User: The target is a DUF3562 domain-containing protein from Micrococcales.

Target sequence: MSLEEELKAVAKVVDRLAERFPHIPRASIERAVLDEHTALDGSPIRDFVPVLVERGARGRLRGHAASGDA

Starting nanobody, numbered sequentially along the chain: QVQLVESGGGLVQAGGSLRLSCAASGSVSNIIVMGWYRQAPGKQRELVAAIFRGGRTDYADSVKGRFTISRDNAKNTVYLQMNSLKPGDTAVYYCNLVPFRGGGQNSYWGQGTQVTVSS

Folding the sequences together gives this model.
């Protein structure tokens, strides 16, 4: 997977999560996605990075919504 | 508005070394990739090296083992250590910073710094 393809796929994760969590500010979704992507920089297998980023970010956002219930 | 300031270019003999640096002059956040590109006269701009926010690196085959990219996250500064330089490395080198934005992507480009490698 090229650098450009990986970044495009990760950007689409933000769009999908924004649809799933319409009450969470987009900036918070972007931060969660960026942090999950950063955590995977050490991974040797890049083809699954967007899927893993989405899974991880979704988990963070569910926790954010529950804990931040304000 | 972000402006990138490149430095470290110049004239060097083959086999020599140069260190390029590039610093952002404004406030930048969420930079996912920093990198260096080069363009020789009459050629297309090509990627030389990139470094991700988490430290992953990617290099053009022609520079692997000779060039090292690094970043200082606190200063939003990217560096390119160029060793064992060859005349074929002669080009204008541009730094590039890519912010992460989920709806659209604009990158920032430096003005370029000339690297000339004499035989």
């Amino acid at each position: 997977m090229s650098l450009e393809e990986e970044l495009k796929a990760v950007a689409k994760v933000v769009d999908r999560l924004a649809e799933r969590f319409p009450h969470i500010p987009r900036a918070s979704i972007e931060r969660a996605v960026l942090d999950e992507h950063t955590a995977l920089d050490g991974s040797p297998i890049r083809d699954f990075v967007p899927v893993l980023v989405e899974r991880g970010a979704r988990g963070r956002l569910r926790g954010h919504a529950a804990s931040g219930d304000a | 508005q972000v402006q990138l300031v490149e430095s470290g270019g110049g004239l060097v003999q083959a086999g020599g070394s140069l260190r390029l640096s590039c610093a952002a002059s404004g406030s930048v956040s969420n930079i996912i990739v920093m990198g260096w590109y080069r363009q020789a006269p009459g050629k297309q701009r090509e990627l030389v090296a990139a470094i991700f926010r988490g430290g992953r690196t990617d290099y053009a085959d022609s520079v692997k083992g000779r060039f090292t990219i690094s970043r200082d996250n606190a200063k939003n500064t990217v560096y390119l250590q160029m060793n064992s330089l060859k005349p074929g490395d002669t080009a204008v080198y541009y730094c590039n910073l890519v912010p992460f934005r989920g709806g659209g992507q604009n990158s920032y480009w430096g003005q370029g710094t000339q690297v000339t490698v004499s035989s």

All structures and binding effects here are computed predictions, not measurements.

Is Gln105→Met an upgrade over the starting nanobody? This CDR3 glutamine has no steady contact with the target.

Advisor: No, it's predicted to be a sideways move, so the starting design remains the incumbent. Methionine reaches the target's Leu7 and Ala11, but contacts lost from the binder's Asn30 and Val33 may offset that.

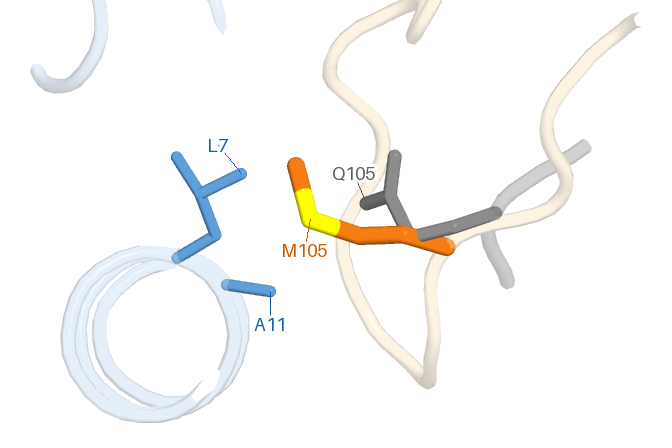
Gln105→Met near Leu7 and Ala11, with the old side chain gray, the new one orange and target residues blue. The close-ups each come from a single predicted structure, whose polar contacts are dashed; the description keeps to bonds found in a majority of the models.

User: Predict the effect of Arg101→Ala on complex formation. This CDR3 arginine only grazes the target's Ala11 and Glu30.

Advisor: Complex formation is predicted to be unaffected, and the incumbent stays. Alanine still brushes Glu30, and the long side chain apparently contributes little here.

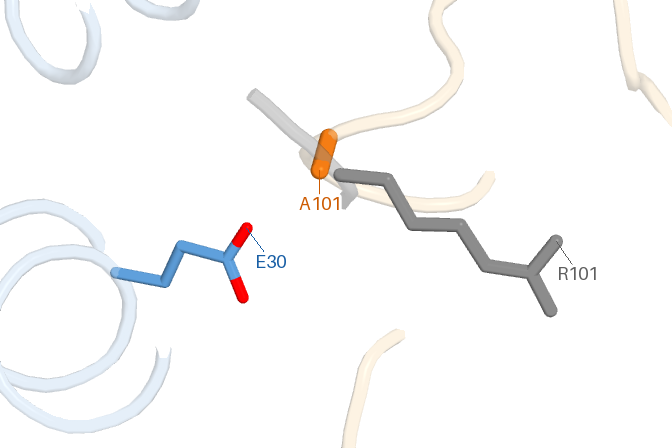
Arg101→Ala beside the target's Glu30.

User: Is Gly103→Arg, also in CDR3, tolerated without loss of affinity? The glycine lightly touches the target's Arg26.

Advisor: Yes, predicted affinity is about unchanged, and the replacement isn't kept. Arginine forms a salt bridge with the target's Asp15, but exposed charge pairs often gain little over contact with water.

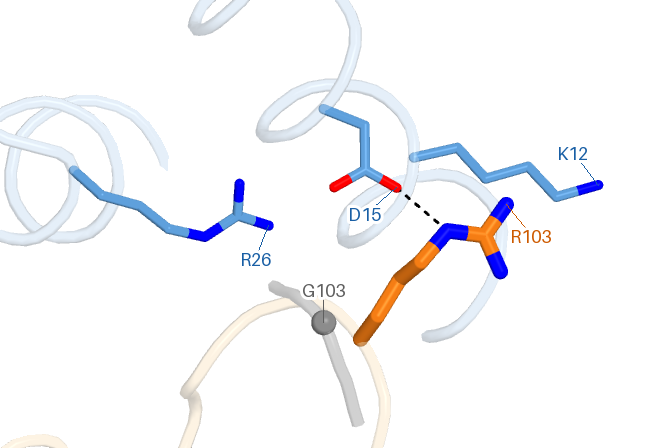
Gly103→Arg with the target's Lys12, Asp15 and Arg26.

User: In CDR2, Arg53 pairs with the target's Asp35, hydrogen-bonds to Thr38 and lies against Leu34, near the like-charged Arg31. The binder's Gly54 makes a backbone hydrogen bond to the target's Asp41. True or false: the Arg53→Lys, Gly54→Asp mutant binds about as well as the incumbent?

Advisor: False; it's predicted to bind worse and is dropped. No reliable pose emerges. An aspartate next to Asp41 could be repelled, and lysine may not reproduce arginine's bonds, but the two effects aren't separated.

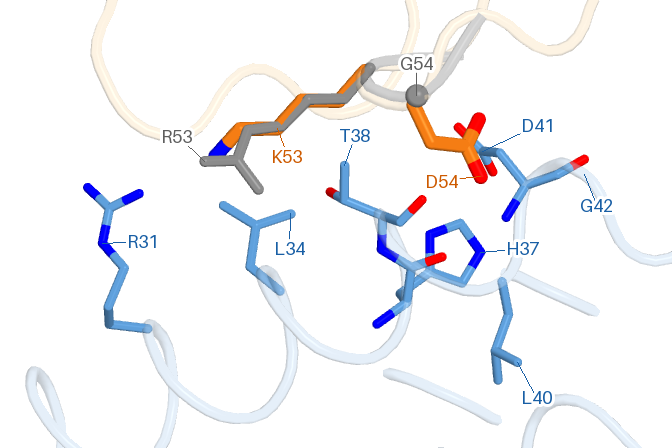
Arg53→Lys and Gly54→Asp laid onto the incumbent's pose, near the target's Leu34, Thr38 and Asp41.

User: Is Phe52→Val likely to hurt the interaction? This CDR2 ring rests on the target's Leu3 and His37.

Advisor: No, the predicted interaction stays about the same, as does the incumbent. Valine keeps Leu3 and trades His37 for Asp41, suggesting that a ring isn't essential.

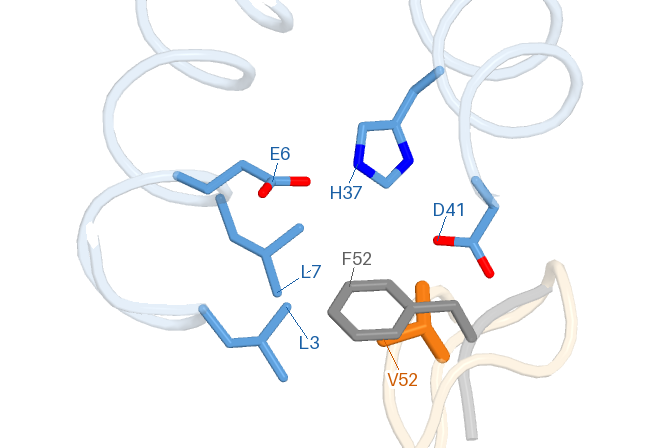
Phe52→Val among the target's Leu3, His37 and Asp41.

User: Is Phe52→Arg with Arg53→Lys an upgrade? That replaces both the ring on the target's Leu3 and His37 and the arginine bonded to Asp35 and Thr38.

Advisor: No, the prediction is a sideways move, and neither is kept. Arg52 gains a salt bridge to the target's Glu6, though near the positive Arg46, while Lys53 makes only glancing contacts. Gains and losses may cancel. Since lysine is tolerated here, Asp54 becomes the likelier culprit in the earlier pair.

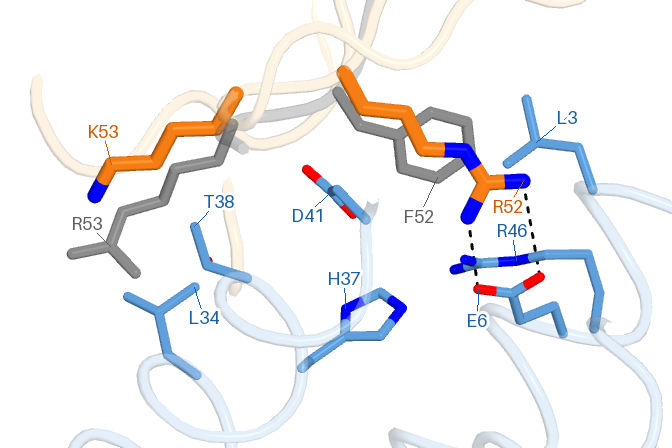
Phe52→Arg and Arg53→Lys with the target's Glu6, Leu34, Thr38, Asp41 and Arg46.

User: Predict the effect of Arg53→Leu with Arg56→Glu. Arg53 pairs with the target's Asp35, while Arg56, also in CDR2, pairs with Glu6 and lies against Asp41 and Arg46.

Advisor: Complex formation is predicted to be disfavoured, so the incumbent stands. The mutant has no dependable pose. Removing two salt bridges and adding negative charge near Glu6 and Asp41 plausibly explains it, though neither replacement can be blamed alone.

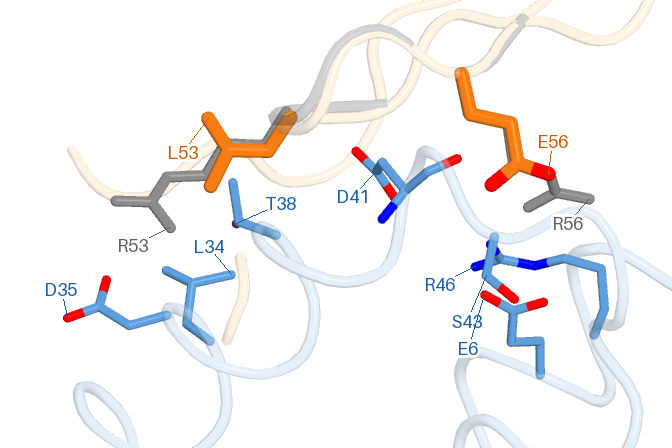
Arg53→Leu and Arg56→Glu laid onto the incumbent's pose, near the target's Glu6, Asp35, Asp41 and Arg46.

User: Is Phe100→Ile with Gly102→Ser tolerated? In CDR3, Phe100 covers the target's Val10, Val14, Glu30, Val33 and Leu34, and the Gly102 backbone bonds to Glu30.

Advisor: Yes, and predicted affinity even improves, making this the new incumbent. Isoleucine sits on Val14, Glu30 and Leu34, and serine hydrogen-bonds to the target's Arg26. Either a better fit against the helices or the added bond could be responsible.

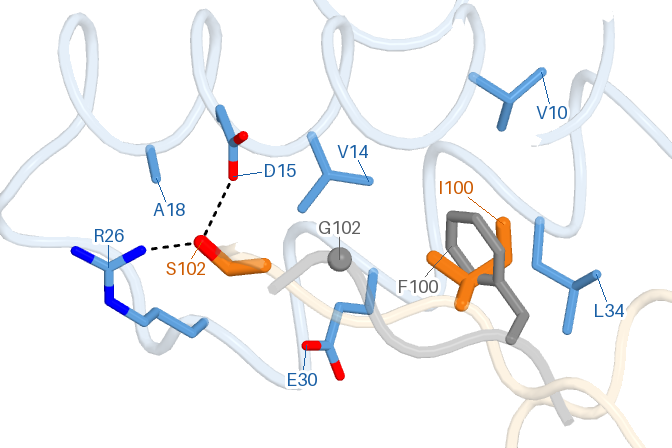
Phe100→Ile and Gly102→Ser with the target's Val14, Arg26, Glu30 and Leu34.

User: In CDR1, Asn30 hydrogen-bonds to the target's Arg31 and touches Leu34, while Ile32 nestles against Leu7, Leu34 and His37. True or false: Asn30→Gly with Ile32→Lys binds about as well as the incumbent?

Advisor: False; it's predicted to bind far worse and is discarded. No convincing pose is found. Burying lysine's charge between leucines is probably costly, although losing the asparagine may contribute.

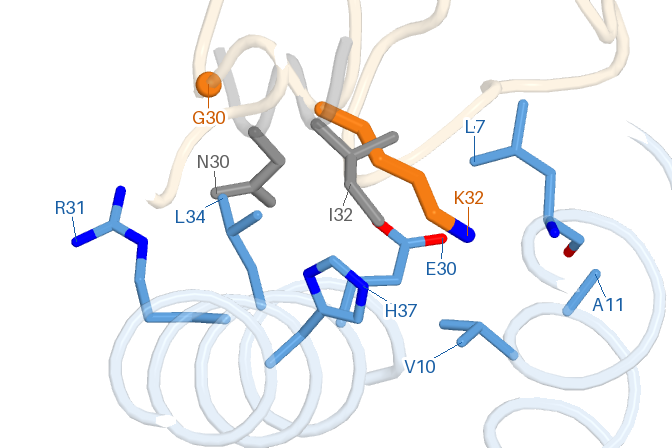
Asn30→Gly and Ile32→Lys laid onto the incumbent's pose, near the target's Leu7, Arg31, Leu34 and His37.

User: Is Val33→Thr with Gln105→Met likely to hurt? Val33 in CDR1 touches the target's Leu3 and Leu7, and Gln105 now skims Leu7.

Advisor: No, it's predicted to help, and both enter the incumbent. Threonine keeps the Leu7 contact, while methionine lies along the target's Leu7 and Lys8. That extra nonpolar contact may matter, but methionine alone was neutral in the starting design, so the credit can't be assigned.

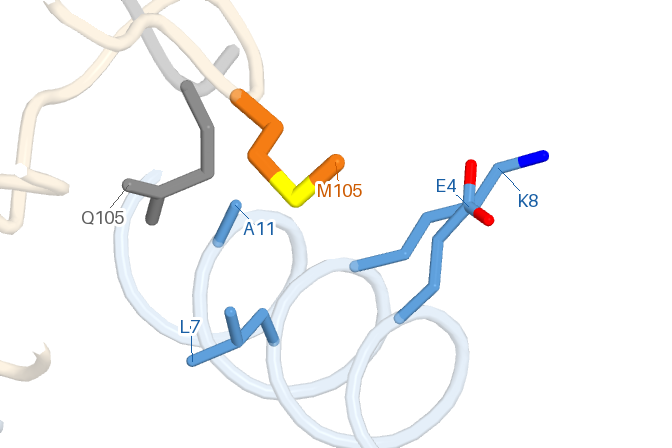
Gln105→Met, one of the two replacements, with the target's Leu7 and Lys8.

User: Is the reversion Ser102→Gly an upgrade? The serine hydrogen-bonds to the target's Arg26 and, through its backbone, to Glu30.

Advisor: No, it's a predicted sideways move, so serine stays. Glycine makes only faint contacts, while the binder's Arg101 gains a salt bridge to Glu30. The serine's bonds seem dispensable or replaceable.

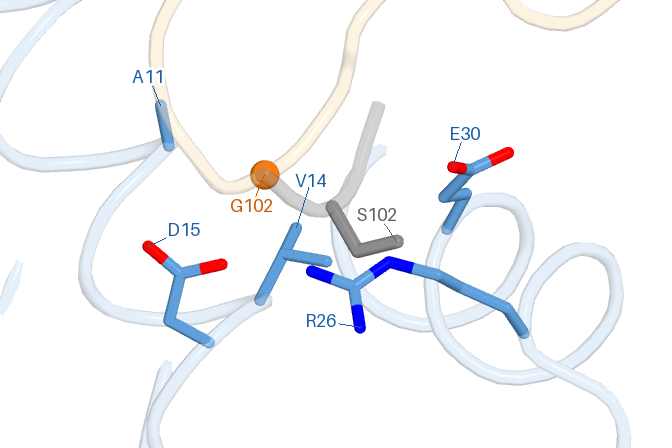
Ser102→Gly near the target's Arg26 and Glu30.

User: Predict the effect of Gly55→Asp with Arg56→Glu in CDR2. The Gly55 backbone bonds to the target's Asp41, and Arg56 pairs with Glu6 while touching Asp41 and Arg46.

Advisor: Complex formation is predicted to be strongly disfavoured, and the mutant is set aside. Its pose is unresolved. Two new carboxylates would face Glu6 and Asp41, so repulsion is a likely cause, as with the other acidic CDR2 mutants.

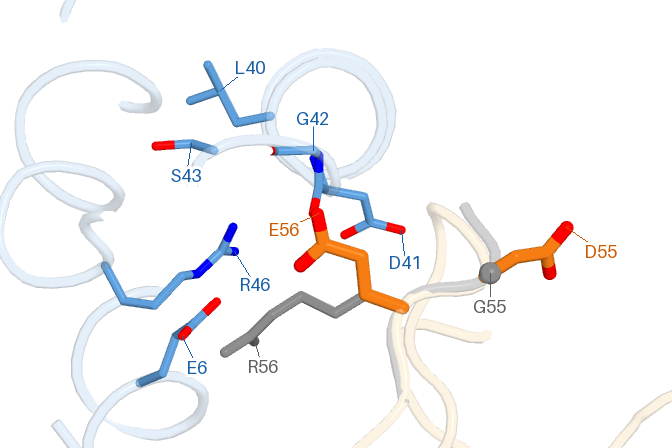
Gly55→Asp and Arg56→Glu laid onto the incumbent's pose, near the target's Glu6, Asp41 and Arg46.

User: Is Ile100→Phe with Ser102→Gly tolerated? In the incumbent, Ile100 touches the target's Val10 and Glu30, and Ser102 bonds to Arg26 and Glu30.

Advisor: No, much predicted affinity is lost, and the incumbent holds. Phenylalanine spreads across Val10, Ala11, Val14, Glu30, Val33 and Leu34 of the target, and glycine retains the backbone bond to Glu30. Because Ser102→Gly alone was neutral, suspicion falls on the ring.

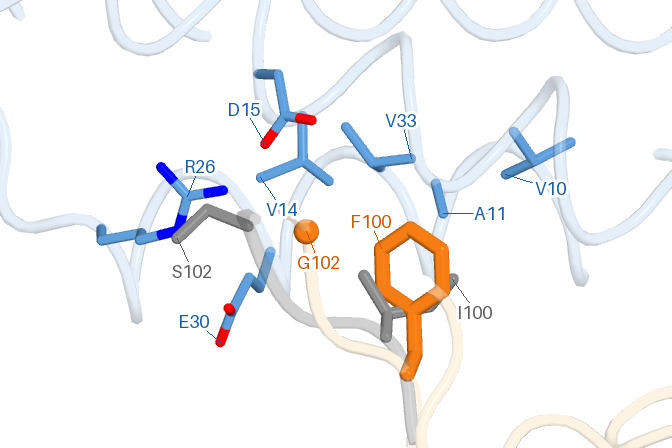
Ile100→Phe and Ser102→Gly with the target's Val10, Val14, Arg26, Glu30 and Val33.

User: Thr33 touches the target's Leu7, and Ser102 bonds to Arg26 and Glu30. True or false: Thr33→Ala with Ser102→Pro binds about as well as the incumbent?

Advisor: True, they're predicted to bind about equally, and the incumbent is retained. Alanine still reaches Leu7, while proline gives up the hydrogen bonds and leans on the target's Ala11 and Asp15. Neither position seems to require a hydroxyl.

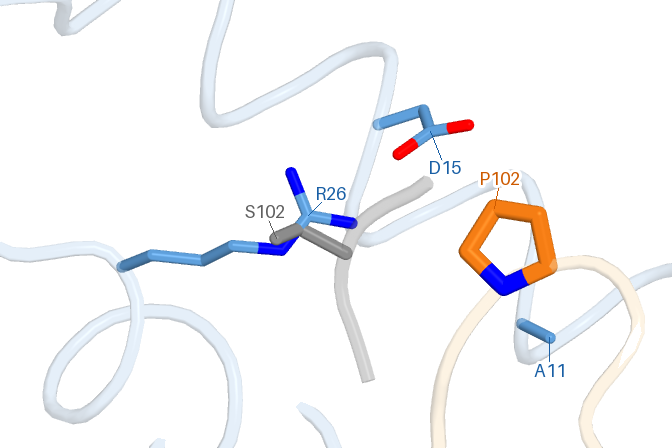
Ser102→Pro near the target's Ala11, Asp15 and Arg26, with the incumbent laid onto the mutant's pose.

User: Is Ile100→Phe alone likely to hurt? The isoleucine rests on the target's Val10 and Glu30.

Advisor: Yes, it's predicted to hurt badly, so isoleucine stays, and it probably drove the earlier gain alongside Ser102. Phenylalanine again touches more of the target, which doesn't explain the loss. However, the binder's Thr33, Leu47 and Gly103 lose contacts, so the ring may prevent the rest of the nanobody from seating well.

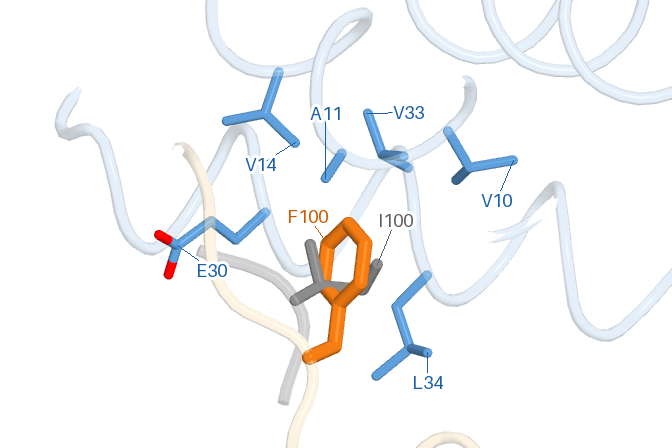
Ile100→Phe among the target's Val10, Ala11, Val14, Glu30, Val33 and Leu34.

User: Is Ile32→Trp an upgrade? This CDR1 isoleucine fits against the target's Leu7, Leu34 and His37.

Advisor: No, it's a predicted downgrade and isn't kept. Tryptophan retains those partners, adds the target's Val10 and hydrogen-bonds to His37. But the binder's Gly54 and Gly55 lose their backbone bonds to Asp41, suggesting that the extra bulk shifts CDR2.

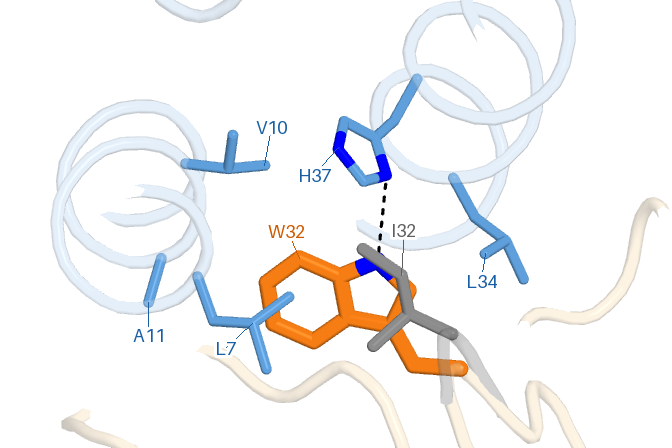
Ile32→Trp with the target's Leu7, Val10, Leu34 and His37.

User: Predict the effect of Arg101→Ala in the present incumbent, where the arginine lies against the target's Glu30.

Advisor: Complex formation is predicted to be favoured, and alanine is carried forward. It still touches Glu30, the binder's Asn30 gains a hydrogen bond to that glutamate, and Ile100 reaches the target's Val14. Other contacts disappear, including Ser102's bond to Arg26, so the cause is unclear. This replacement was neutral at the start, so its value seems to depend on the surrounding residues.

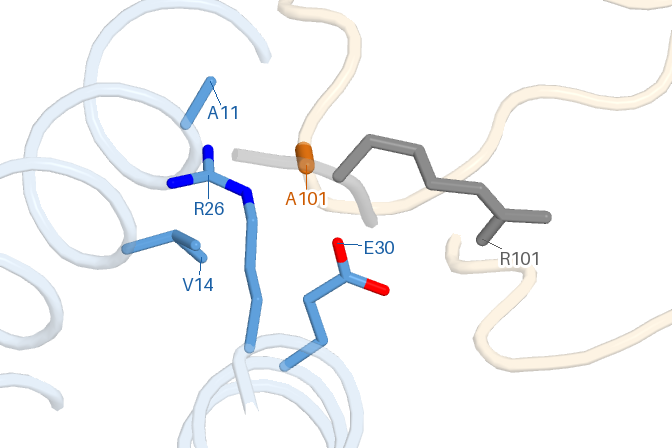
Arg101→Ala near the target's Val14, Arg26 and Glu30.

User: Is Asp58→Tyr in CDR2 tolerated? The aspartate only just reaches the target's Leu3.

Advisor: Yes, and predicted affinity improves, so this becomes the incumbent. Tyrosine settles against Leu3, while the binder's Arg56 exchanges its Glu6 salt bridge for hydrogen bonds with the target's Asp41 and Ser43. Covering a leucine and removing negative charge near acidic residues could both help.

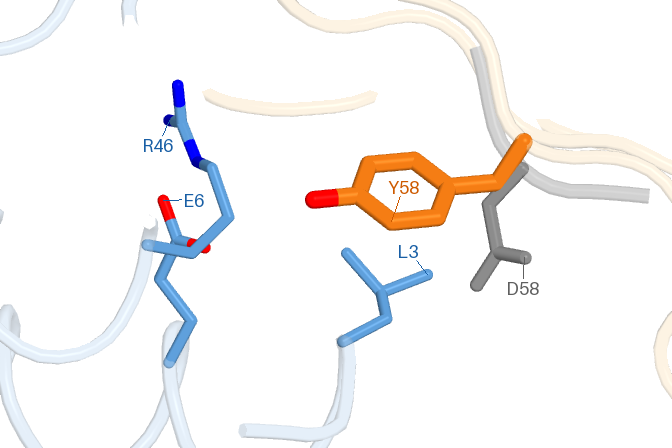
Asp58→Tyr with the target's Leu3, Glu6 and Arg46.

User: Which design is best overall, and what does this target want from a binder?

Advisor: The best carries Val33→Thr, Asp58→Tyr, Phe100→Ile, Arg101→Ala, Gly102→Ser and Gln105→Met. It has a confidently modelled interface and is predicted to bind far better than the start.

Final sequence: QVQLVESGGGLVQAGGSLRLSCAASGSVSNIITMGWYRQAPGKQRELVAAIFRGGRTYYADSVKGRFTISRDNAKNTVYLQMNSLKPGDTAVYYCNLVPIASGGMNSYWGQGTQVTVSS

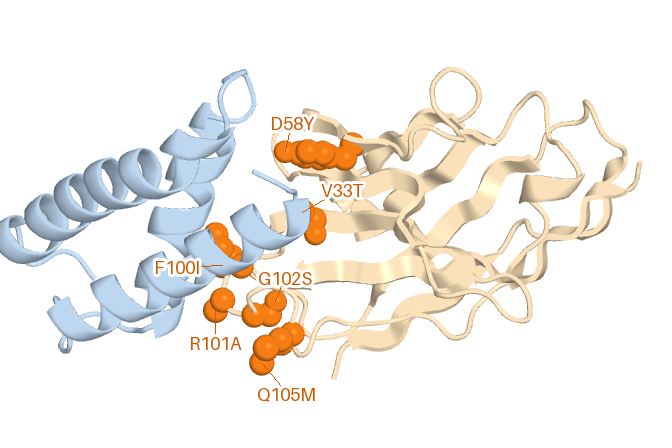
The final complex, with the target pale blue, the binder pale orange and side chains that differ from the start as orange spheres.

The predictions favor moderately sized hydrophobic side chains against the target's helices: binder Ile32 on Leu7, Leu34 and His37, and binder Ile100 on Val10, Glu30, Val33 and Leu34. At the edge, they favor Tyr58 over the target's Leu3 and, in this setting, a small Ala101 beside Glu30, which the binder's Asn30 also bonds to.

In CDR2, they favor keeping Gly54 and Gly55, whose backbones bond to the target's Asp41, flanked by positive residues: Arg53 pairing with Asp35, and Arg56 bonding to the loop at Asp41 and Ser43. Binder positions 33, 52, 102 and 103 appear more forgiving.

They disfavor aromatic bulk at binder positions 32 and 100, even when it adds contacts. Lysine at 32 and acids at 54 to 56 also look best avoided, though those appear only in paired replacements.